Scientist: The target is a putative glycerophosphoryl diester phosphodiesterase from Gammaproteobacteria, possibly just one domain of it: MIIIAHRGARATHPENTLAAFQAALDSGAPAIELDIHEQDGELWVIHDKWLNRTTNGIGLLKWFDKSSLQKLDAGNGEVIPTLKQVMDLIQGQCALNIEVKGIDNLEQLYSHLDLALSDYGFQEEQLIVSSFNHDWLAQIKRSRPQTLIGALTGSKGTDKAKFAQRLKADSVNIDLDVIDQDFVQDAKLRGLAVYVYTVNQLEDWQWLSEIGVDGVFCDCPSEAIEHYPQPSHFRWK

The starting design is an 81-residue minibinder: HDEDDEEDEEEREEQMERIYKELMRLIQKNEDGEVSEEDLIRMQQLHPQMAALATRPSMRDVARRLREKIEKLTEKYKEQQ

Co-folded model of the target and the binder:
């Protein structure tokens, strides 16, 4: 069972910051997850569309220009990173899950994926793009069939993982509160990896490992890795 | 319909943005210098309009934090008198 550092090592460092990503790398995490929003020609690494929870900024991210966003404190003197800054830090040392929370132009994402391959030392199989917006995932797969996608859901429909198969997704990423063994078996029959968010308790790691979950998003990767040895090189495919 | 709800939310966010930008302009002007009574009156007129638009927890948090800034400026004005 693969441990995915949720917004980096967010249990010990400010979420979605270079410090949190470096701490995840130092822990030996085989994969890192981050969230992106497009604003003013950049892809910003931040979870919420509102600045209030994780930064000293007040209001919507979209209310601010690039120069204003660059000045914000995202915790302990950390900036809100750009995706380029994070890719420059990681340099293909681990796999990367890029969750798209907000985007105006998917070409911005595509150019960043190309840079990851050409300039930042990533291989194609180390990158997966995920979203709750399945229309974006469908567009990505039509434009870039080689790009790995993860279909996010916070609920479990009567057709289980079929929606992810229709998207030609490579994974289904599902809420801990709704996952069960039947869903895992259905996803396996469809050739889908199953990743579960957000899992921070030893009891839940044990249960999810037993039912055959492929990976978990975790806030404290160093703790989880003590219980679950990780490969030195992980690829989504 | 989810589309109608998204358009209503977008309109509300745009209205909040206009009020936010004017409030922040006034707040910063008055933090950087002497507090103007005229500017405080304008802030006190604008803030309730923002609060009325604040239908979500994050929006209410914006309104609360701006109220705190306006309250600090009110105290600064009293000290200038």
């Amino acid at each position: 069972m693969i441990i995915i550092a949720h917004r980096g090592a967010r249990a010990t460092h400010p979420e979605n910051t270079l410090a949190a990503f470096q701490a995840a790398l130092d822990s030996g995490a085989p994969a890192i997850e981050l969230d992106i929003h497009e604003q003013d020609g950049e892809l910003w690494v931040i979870h919420d569309k509102w600045l209030n929870r994780t930064t000293n900024g007040i209001g919507l991210l979209k209310w601010f220009d690039k120069s204003s966003l660059q000045k914000l404190d995202a915790g302990n003197g950390e900036v809100i990173p750009t995706l380029k800054q994070v890719m420059d830090l990681i340099q293909g040392q681990c796999a990367l899950n890029i969750e798209v929370k907000g985007i105006d132009n998917l070409e911005q994402l595509y150019s960043h994926l190309d840079l990851a391959l050409s300039d930042y030392g990533f291989q194609e199989e180390q990158l997966i793009v995920s979203s709750f917006n399945h229309d974006w995932l469908a567009q990505i797969k039509r434009s870039r069939p080689q790009t790995l996608i993860g279909a996010l859901t916070g609920s479990k429909g009567t057709d289980k993982a079929k929606f992810a198969q229709r998207l030609k997704a490579d994974s289904v990423n599902i809420d801990l509160d709704v996952i069960d063994q039947d869903f895992v078996q259905d996803a396996k029959l469809r050739g889908l990896a199953v990743y579960v968010y957000t899992v921070n308790q030893l009891e839940d790691w044990q249960w999810l490992s037993e039912i055959g979950v492929d990976g978990v998003f975790c806030d404290c990767p160093s703790e989880a890795i003590e219980h679950y040895p990780q490969p030195s090189h992980f690829r989504w495919k | 319909h989810d589309e109608d709800d998204e358009e209503d939310e977008e309109e509300r966010e745009e209205q909040m943005e206009r009020i936010y930008k004017e409030l922040m302009r006034l707040i910063q002007k008055n933090e950087d210098g002497e507090v103007s009574e005229e500017d405080l009156i304008r802030m006190q007129q604008l803030h309730p309009q923002m609060a009325a638009l604040a239908t979500r927890p994050s929006m209410r948090d914006v309104a609360r934090r701006l109220r705190e800034k306006i309250e600090k400026l009110t105290e600064k004005y009293k000290e200038q008198q």

Where do they meet?

Colleague: On the target's stretch from K49 to F64, mostly loop, with K62 and W63 in a helix. It offers aromatic W50, W63 and F64, aliphatic I58 and L60, and polar K49 and N52. The binder faces it with helices 1 and 3. Every structure and outcome here is computed, reflecting a model's picture of the interface rather than a measurement.

Scientist: The first round is R65L, in the binder's helix 3, where the arginine lies against the target's I58. What happens?

Colleague: Predicted affinity is essentially unchanged, so the starting design remains the current lead. L65 touches the target's I58 and N52, and the binder's L66 also reaches I58, but its D61 loses a hydrogen bond to N52. The added packing may simply offset that loss.

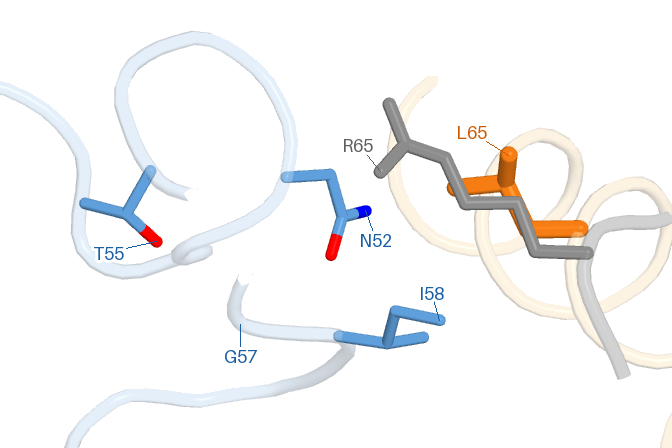
R65L near target N52, T55, G57 and I58, with the old side chain gray, the new one orange and target residues blue. Here and below, any dashes link polar atoms that lie close in one sampled model; some don't hold up in repeat predictions, and the text doesn't count them.

Scientist: What about D61E/R65M? The aspartate supplies that hydrogen bond to N52, and the arginine covers I58.

Colleague: The pair is disfavored by the calculation and is dropped. The model cannot place this binder reliably, so there are no new contacts to read. Glutamate's extra carbon might spoil the reach to N52, but the methionine could also be responsible.

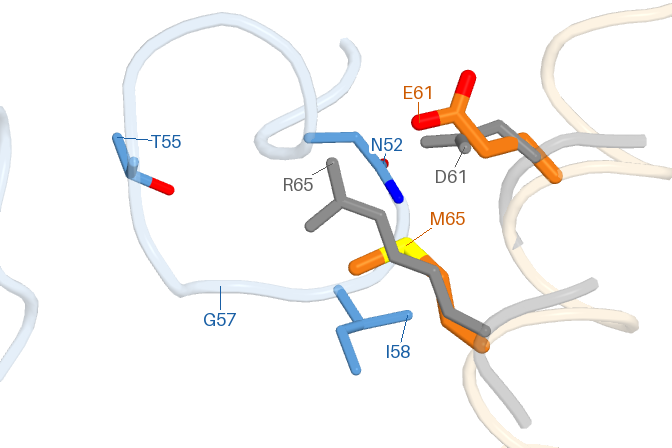
D61E/R65M beside target N52, T55, G57 and I58.

Scientist: And H47Q, in the binder's helix 2? That histidine has no lasting contact with the target.

Colleague: The two designs are about level by the score, and H47 stays. Glutamine doesn't engage the target either, so exchanging these polar side chains appears to matter little.

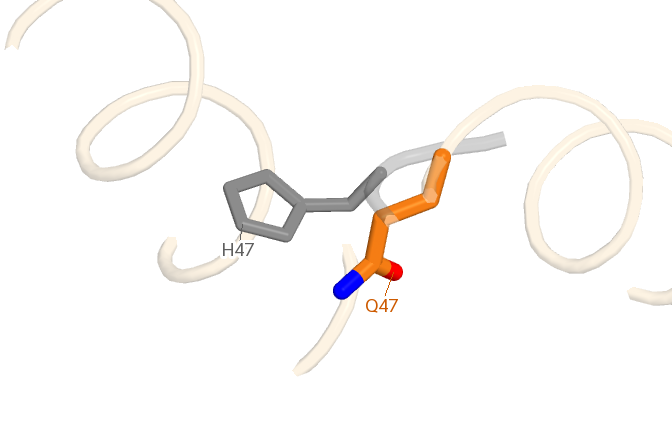
H47Q, with no target residue close enough to draw.

Scientist: Next is M59F/D61E, both in helix 3. The binder's M59 rests on the target's W50, while D61 bonds to N52.

Colleague: This variant is expected to be a weaker binder and isn't kept. Its position on the target becomes uncertain. Both mutations enlarge an interface side chain, so crowding is plausible, though this round cannot separate their effects.

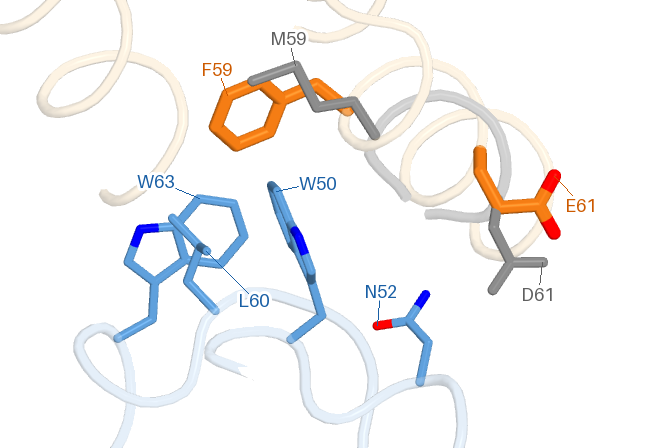
M59F/D61E with target W50, N52, L60 and W63.

Scientist: How does R65N fare, putting a short amide where arginine meets the target's I58?

Colleague: It makes little difference to the calculation, and the current lead stands. N65 still touches I58. The binder's V62 trades the target's W50 for W63, and its Y20 loses a hydrogen bond to the I58 backbone. With leucine and asparagine both tolerated, position 65 seems not to need a positive charge in this design.

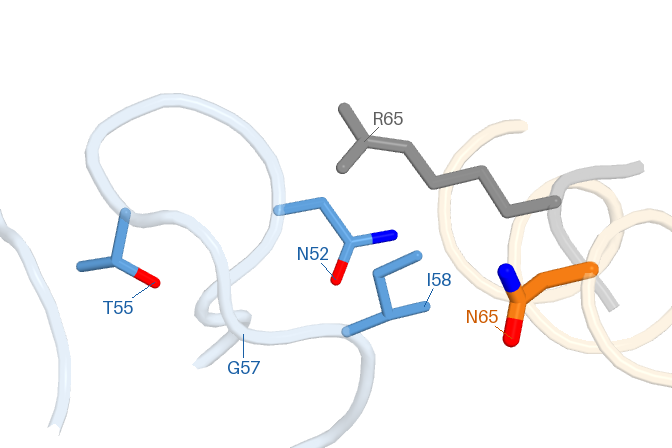
R65N alongside target N52, T55, G57 and I58.

Scientist: What does M59F do by itself, replacing the methionine that sits against the target's W50?

Colleague: Predicted affinity decreases, so M59 stays. Again no dependable binding arrangement emerges, which shows that phenylalanine can cause trouble without D61E. Methionine can bend around a tryptophan ring, whereas a rigid phenyl group may not fit the same space.

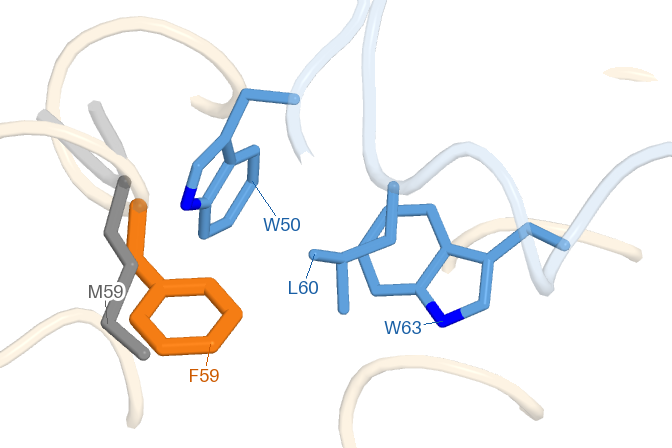
M59F near target W50, L60 and W63.

Scientist: Now Y20H/S58D. In the binder's helix 1, Y20 hydrogen-bonds to the target's I58 backbone and leans on W63 and F64. In helix 3, S58 touches W50 and bonds to N52 through its own backbone.

Colleague: The calculation favors this pair, and it becomes the current lead. H20 and D58 preserve their predecessors' contacts, while the binder's L66 and K69 now reach the target's I58. Histidine still offers a ring and a hydrogen-bonding group in a smaller frame, perhaps letting helix 3 settle closer. Aspartate might steady that helix near its start. Neither mutation is tested alone, so the credit belongs to the pair.

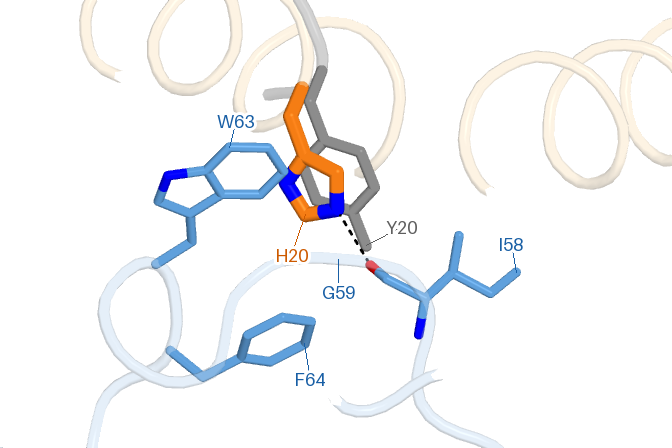
Y20H among target I58, G59, W63 and F64.

Scientist: On that new lead, what about V62L/R65K? The binder's V62 contacts the target's W50 and I58. R65 lies along I58 and now also hydrogen-bonds to the N52 backbone.

Colleague: It is far inferior by the score and is set aside. The model no longer settles on a trustworthy complex. Leucine may be too large for the space by W50 and I58, and lysine may not reproduce arginine's hydrogen bond. The earlier tolerance at 65 makes leucine a suspect, but that was in a different background.

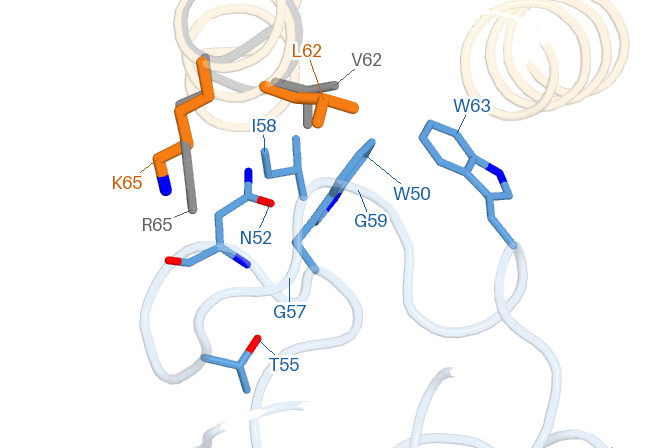
V62L/R65K laid onto the earlier design's pose, with target W50, N52, T55, G57, I58, G59 and W63.

Scientist: Then S36A, in a binder loop. The serine makes no regular contact with the target.

Colleague: Predicted affinity increases, and A36 joins the current lead. Alanine is also clear of the target, so contacts don't explain the gain. An effect on the loop's shape is possible.

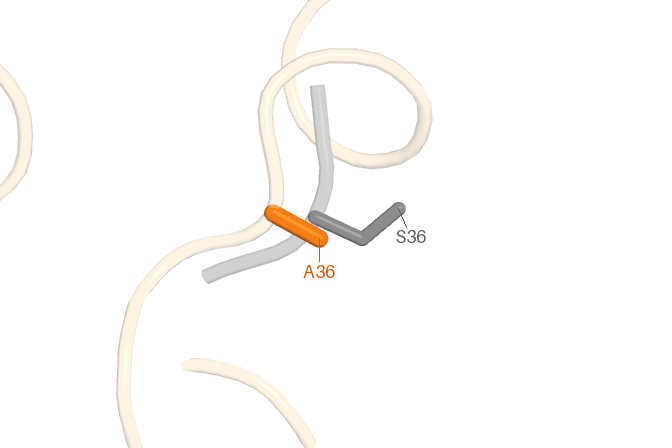
S36A, with no target residue near enough to show.

Scientist: What comes of E9I/E38A? These glutamates, in the binder's helices 1 and 2 respectively, both lie outside the interface.

Colleague: The result is expected to be a stronger binder, and both mutations carry forward. Neither new residue forms a persistent target contact. Removing two negative charges might ease repulsion within this acidic binder, but that is conjecture, and their separate contributions are unknown.

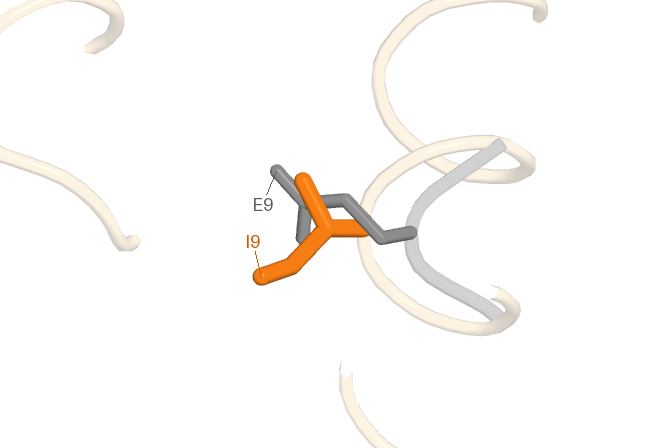
E9I, with no target residue within drawing range.

Scientist: And Q45E, in helix 2, where the binder's glutamine doesn't engage the target?

Colleague: Predicted affinity holds about steady, and the current lead keeps Q45. Glutamate stays off the interface too. Adding a negative charge here has no clear cost, so overall charge alone is probably not the explanation for the previous round.

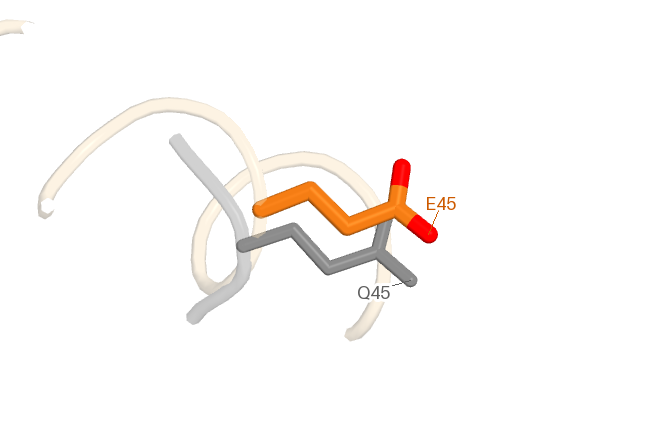
Q45E, with no target residue close enough to appear.

Scientist: How about K69W? This helix 3 lysine rests against the target's I58.

Colleague: It is strongly disfavored by the calculation, so lysine stays. W69 still touches I58, and the contacts give no clear reason for the drop. Lysine can lend its slender carbon chain to a hydrophobic neighbor while leaving its charge in water. A bulky indole may fit that edge less comfortably.

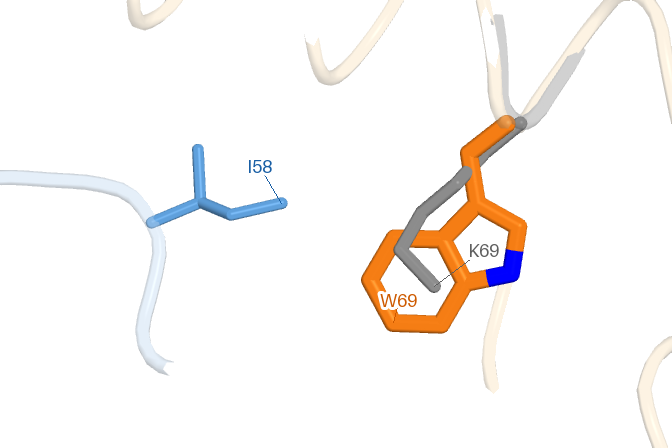
K69W next to target I58.

Scientist: Next comes E13A/E17R, in helix 1. The binder's E13 forms a salt bridge with the target's K49 and touches L60, while E17 lies against W63.

Colleague: Predicted affinity falls sharply, and both glutamates are retained. The variant has no reliable placement on the target. Alanine cannot make the salt bridge, and arginine reverses a charge near a surface bearing K49 and K62. Either could hurt, and this pairing doesn't say which matters more.

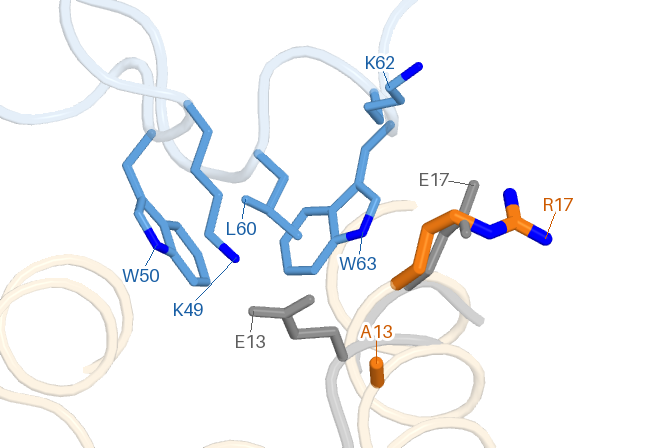
E13A/E17R overlaid on the earlier design's pose, with target K49, W50, L60, K62 and W63.

Scientist: What about D58F? The binder's aspartate touches the target's W50 and makes a backbone hydrogen bond to N52.

Colleague: That design is expected to be a much weaker binder and is discarded. F58 still meets W50, but the hydrogen bond disappears. The binder's R65 gains packing against N52, while its E13 loses both the K49 salt bridge and the L60 contact. Since serine and aspartate both support the backbone bond, the likely problem is a large ring shifting the binder, with effects reaching helix 1.

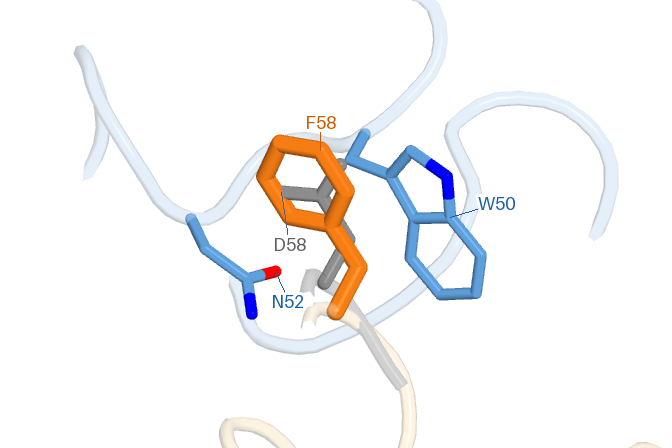
D58F beside target W50 and N52.

Scientist: And D61S/R65Q? In the current lead, D61 only grazes the target's N52, while R65 bonds to the N52 backbone and covers I58.

Colleague: By the score it is markedly inferior, so neither mutation is adopted. The model is unsure where the binder sits. Glutamine may be too short to keep arginine's hydrogen bond, which the starting design lacked. Serine could also remove a stabilizing attraction between D61 and R65, one helical turn apart. Both explanations are inferences.

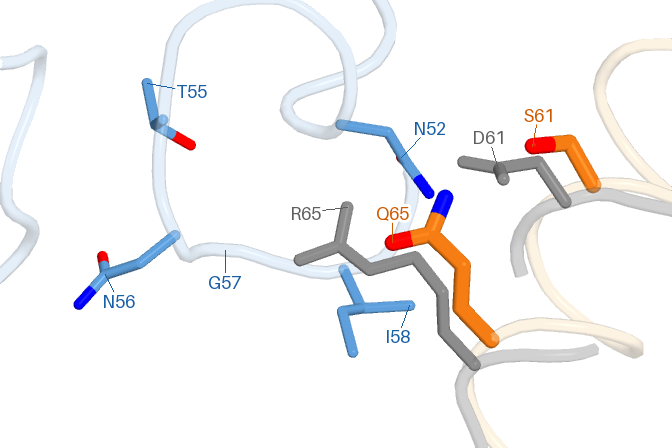
D61S/R65Q with target N52, T55, N56, G57 and I58.

Scientist: What happens with R18P, in the binder's helix 1? The arginine has no sustained contact with the target.

Colleague: It is favored by the calculation and becomes the current lead. Proline doesn't engage the target either, so the contacts leave this unexplained. Proline usually bends or breaks a helix, and it might adjust how helix 1 presents its neighbors, but I wouldn't generalize from it.

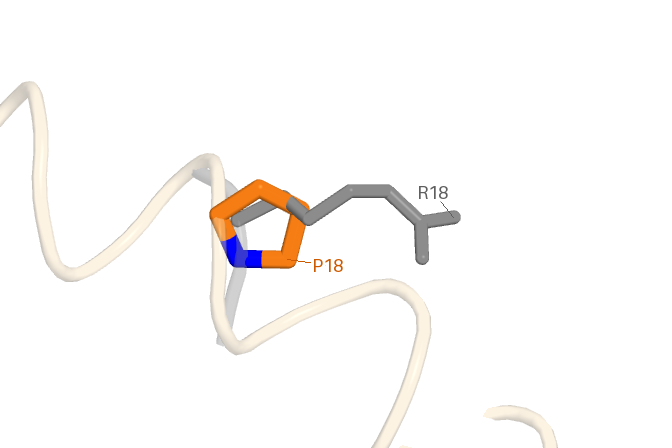
R18P, with no target residue near enough to be drawn.

Scientist: Which design is best overall?

Colleague: That one, carrying E9I/R18P/Y20H/S36A/E38A/S58D. It is expected to be a far stronger binder than the start, and its interface is modelled with confidence. Its sequence is: HDEDDEEDIEEREEQMEPIHKELMRLIQKNEDGEVAEADLIRMQQLHPQMAALATRPDMRDVARRLREKIEKLTEKYKEQQ

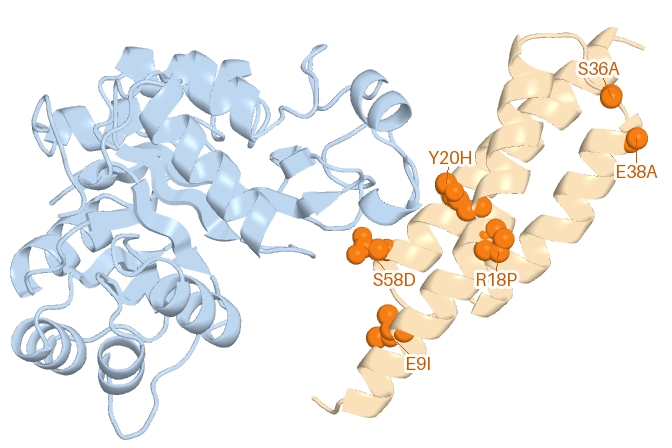
The whole final complex, with the target pale blue, the binder pale orange and side chains that differ from the start as orange spheres.

Scientist: So what does this target want from a binder?

Colleague: The predictions favor two helices closely fitted around the target's W50, I58 and W63. On the binder's helix 1, that means an acidic residue at 13 to pair with K49 and touch W50 and L60, with M16 and E17 against W63. Position 20 suits a ring that can hydrogen-bond to the I58 backbone while meeting W63 and F64.

On helix 3, they favor a small polar residue at 58 with its backbone bonded to N52, flexible methionine at 59 against W50, and compact valine at 62 touching W50 and I58. R65, L66 and K69 cover I58, with the arginine also bonding to the N52 backbone. Mutations away from the interface can help, for less clear reasons.

The predictions argue against large aromatics at 58, 59 and 69, even though each faces a hydrophobic target residue. They also discourage replacing both glutamates at 13 and 17, or changing 65 together with 61 or 62, though those warnings rest only on the paired mutations tried.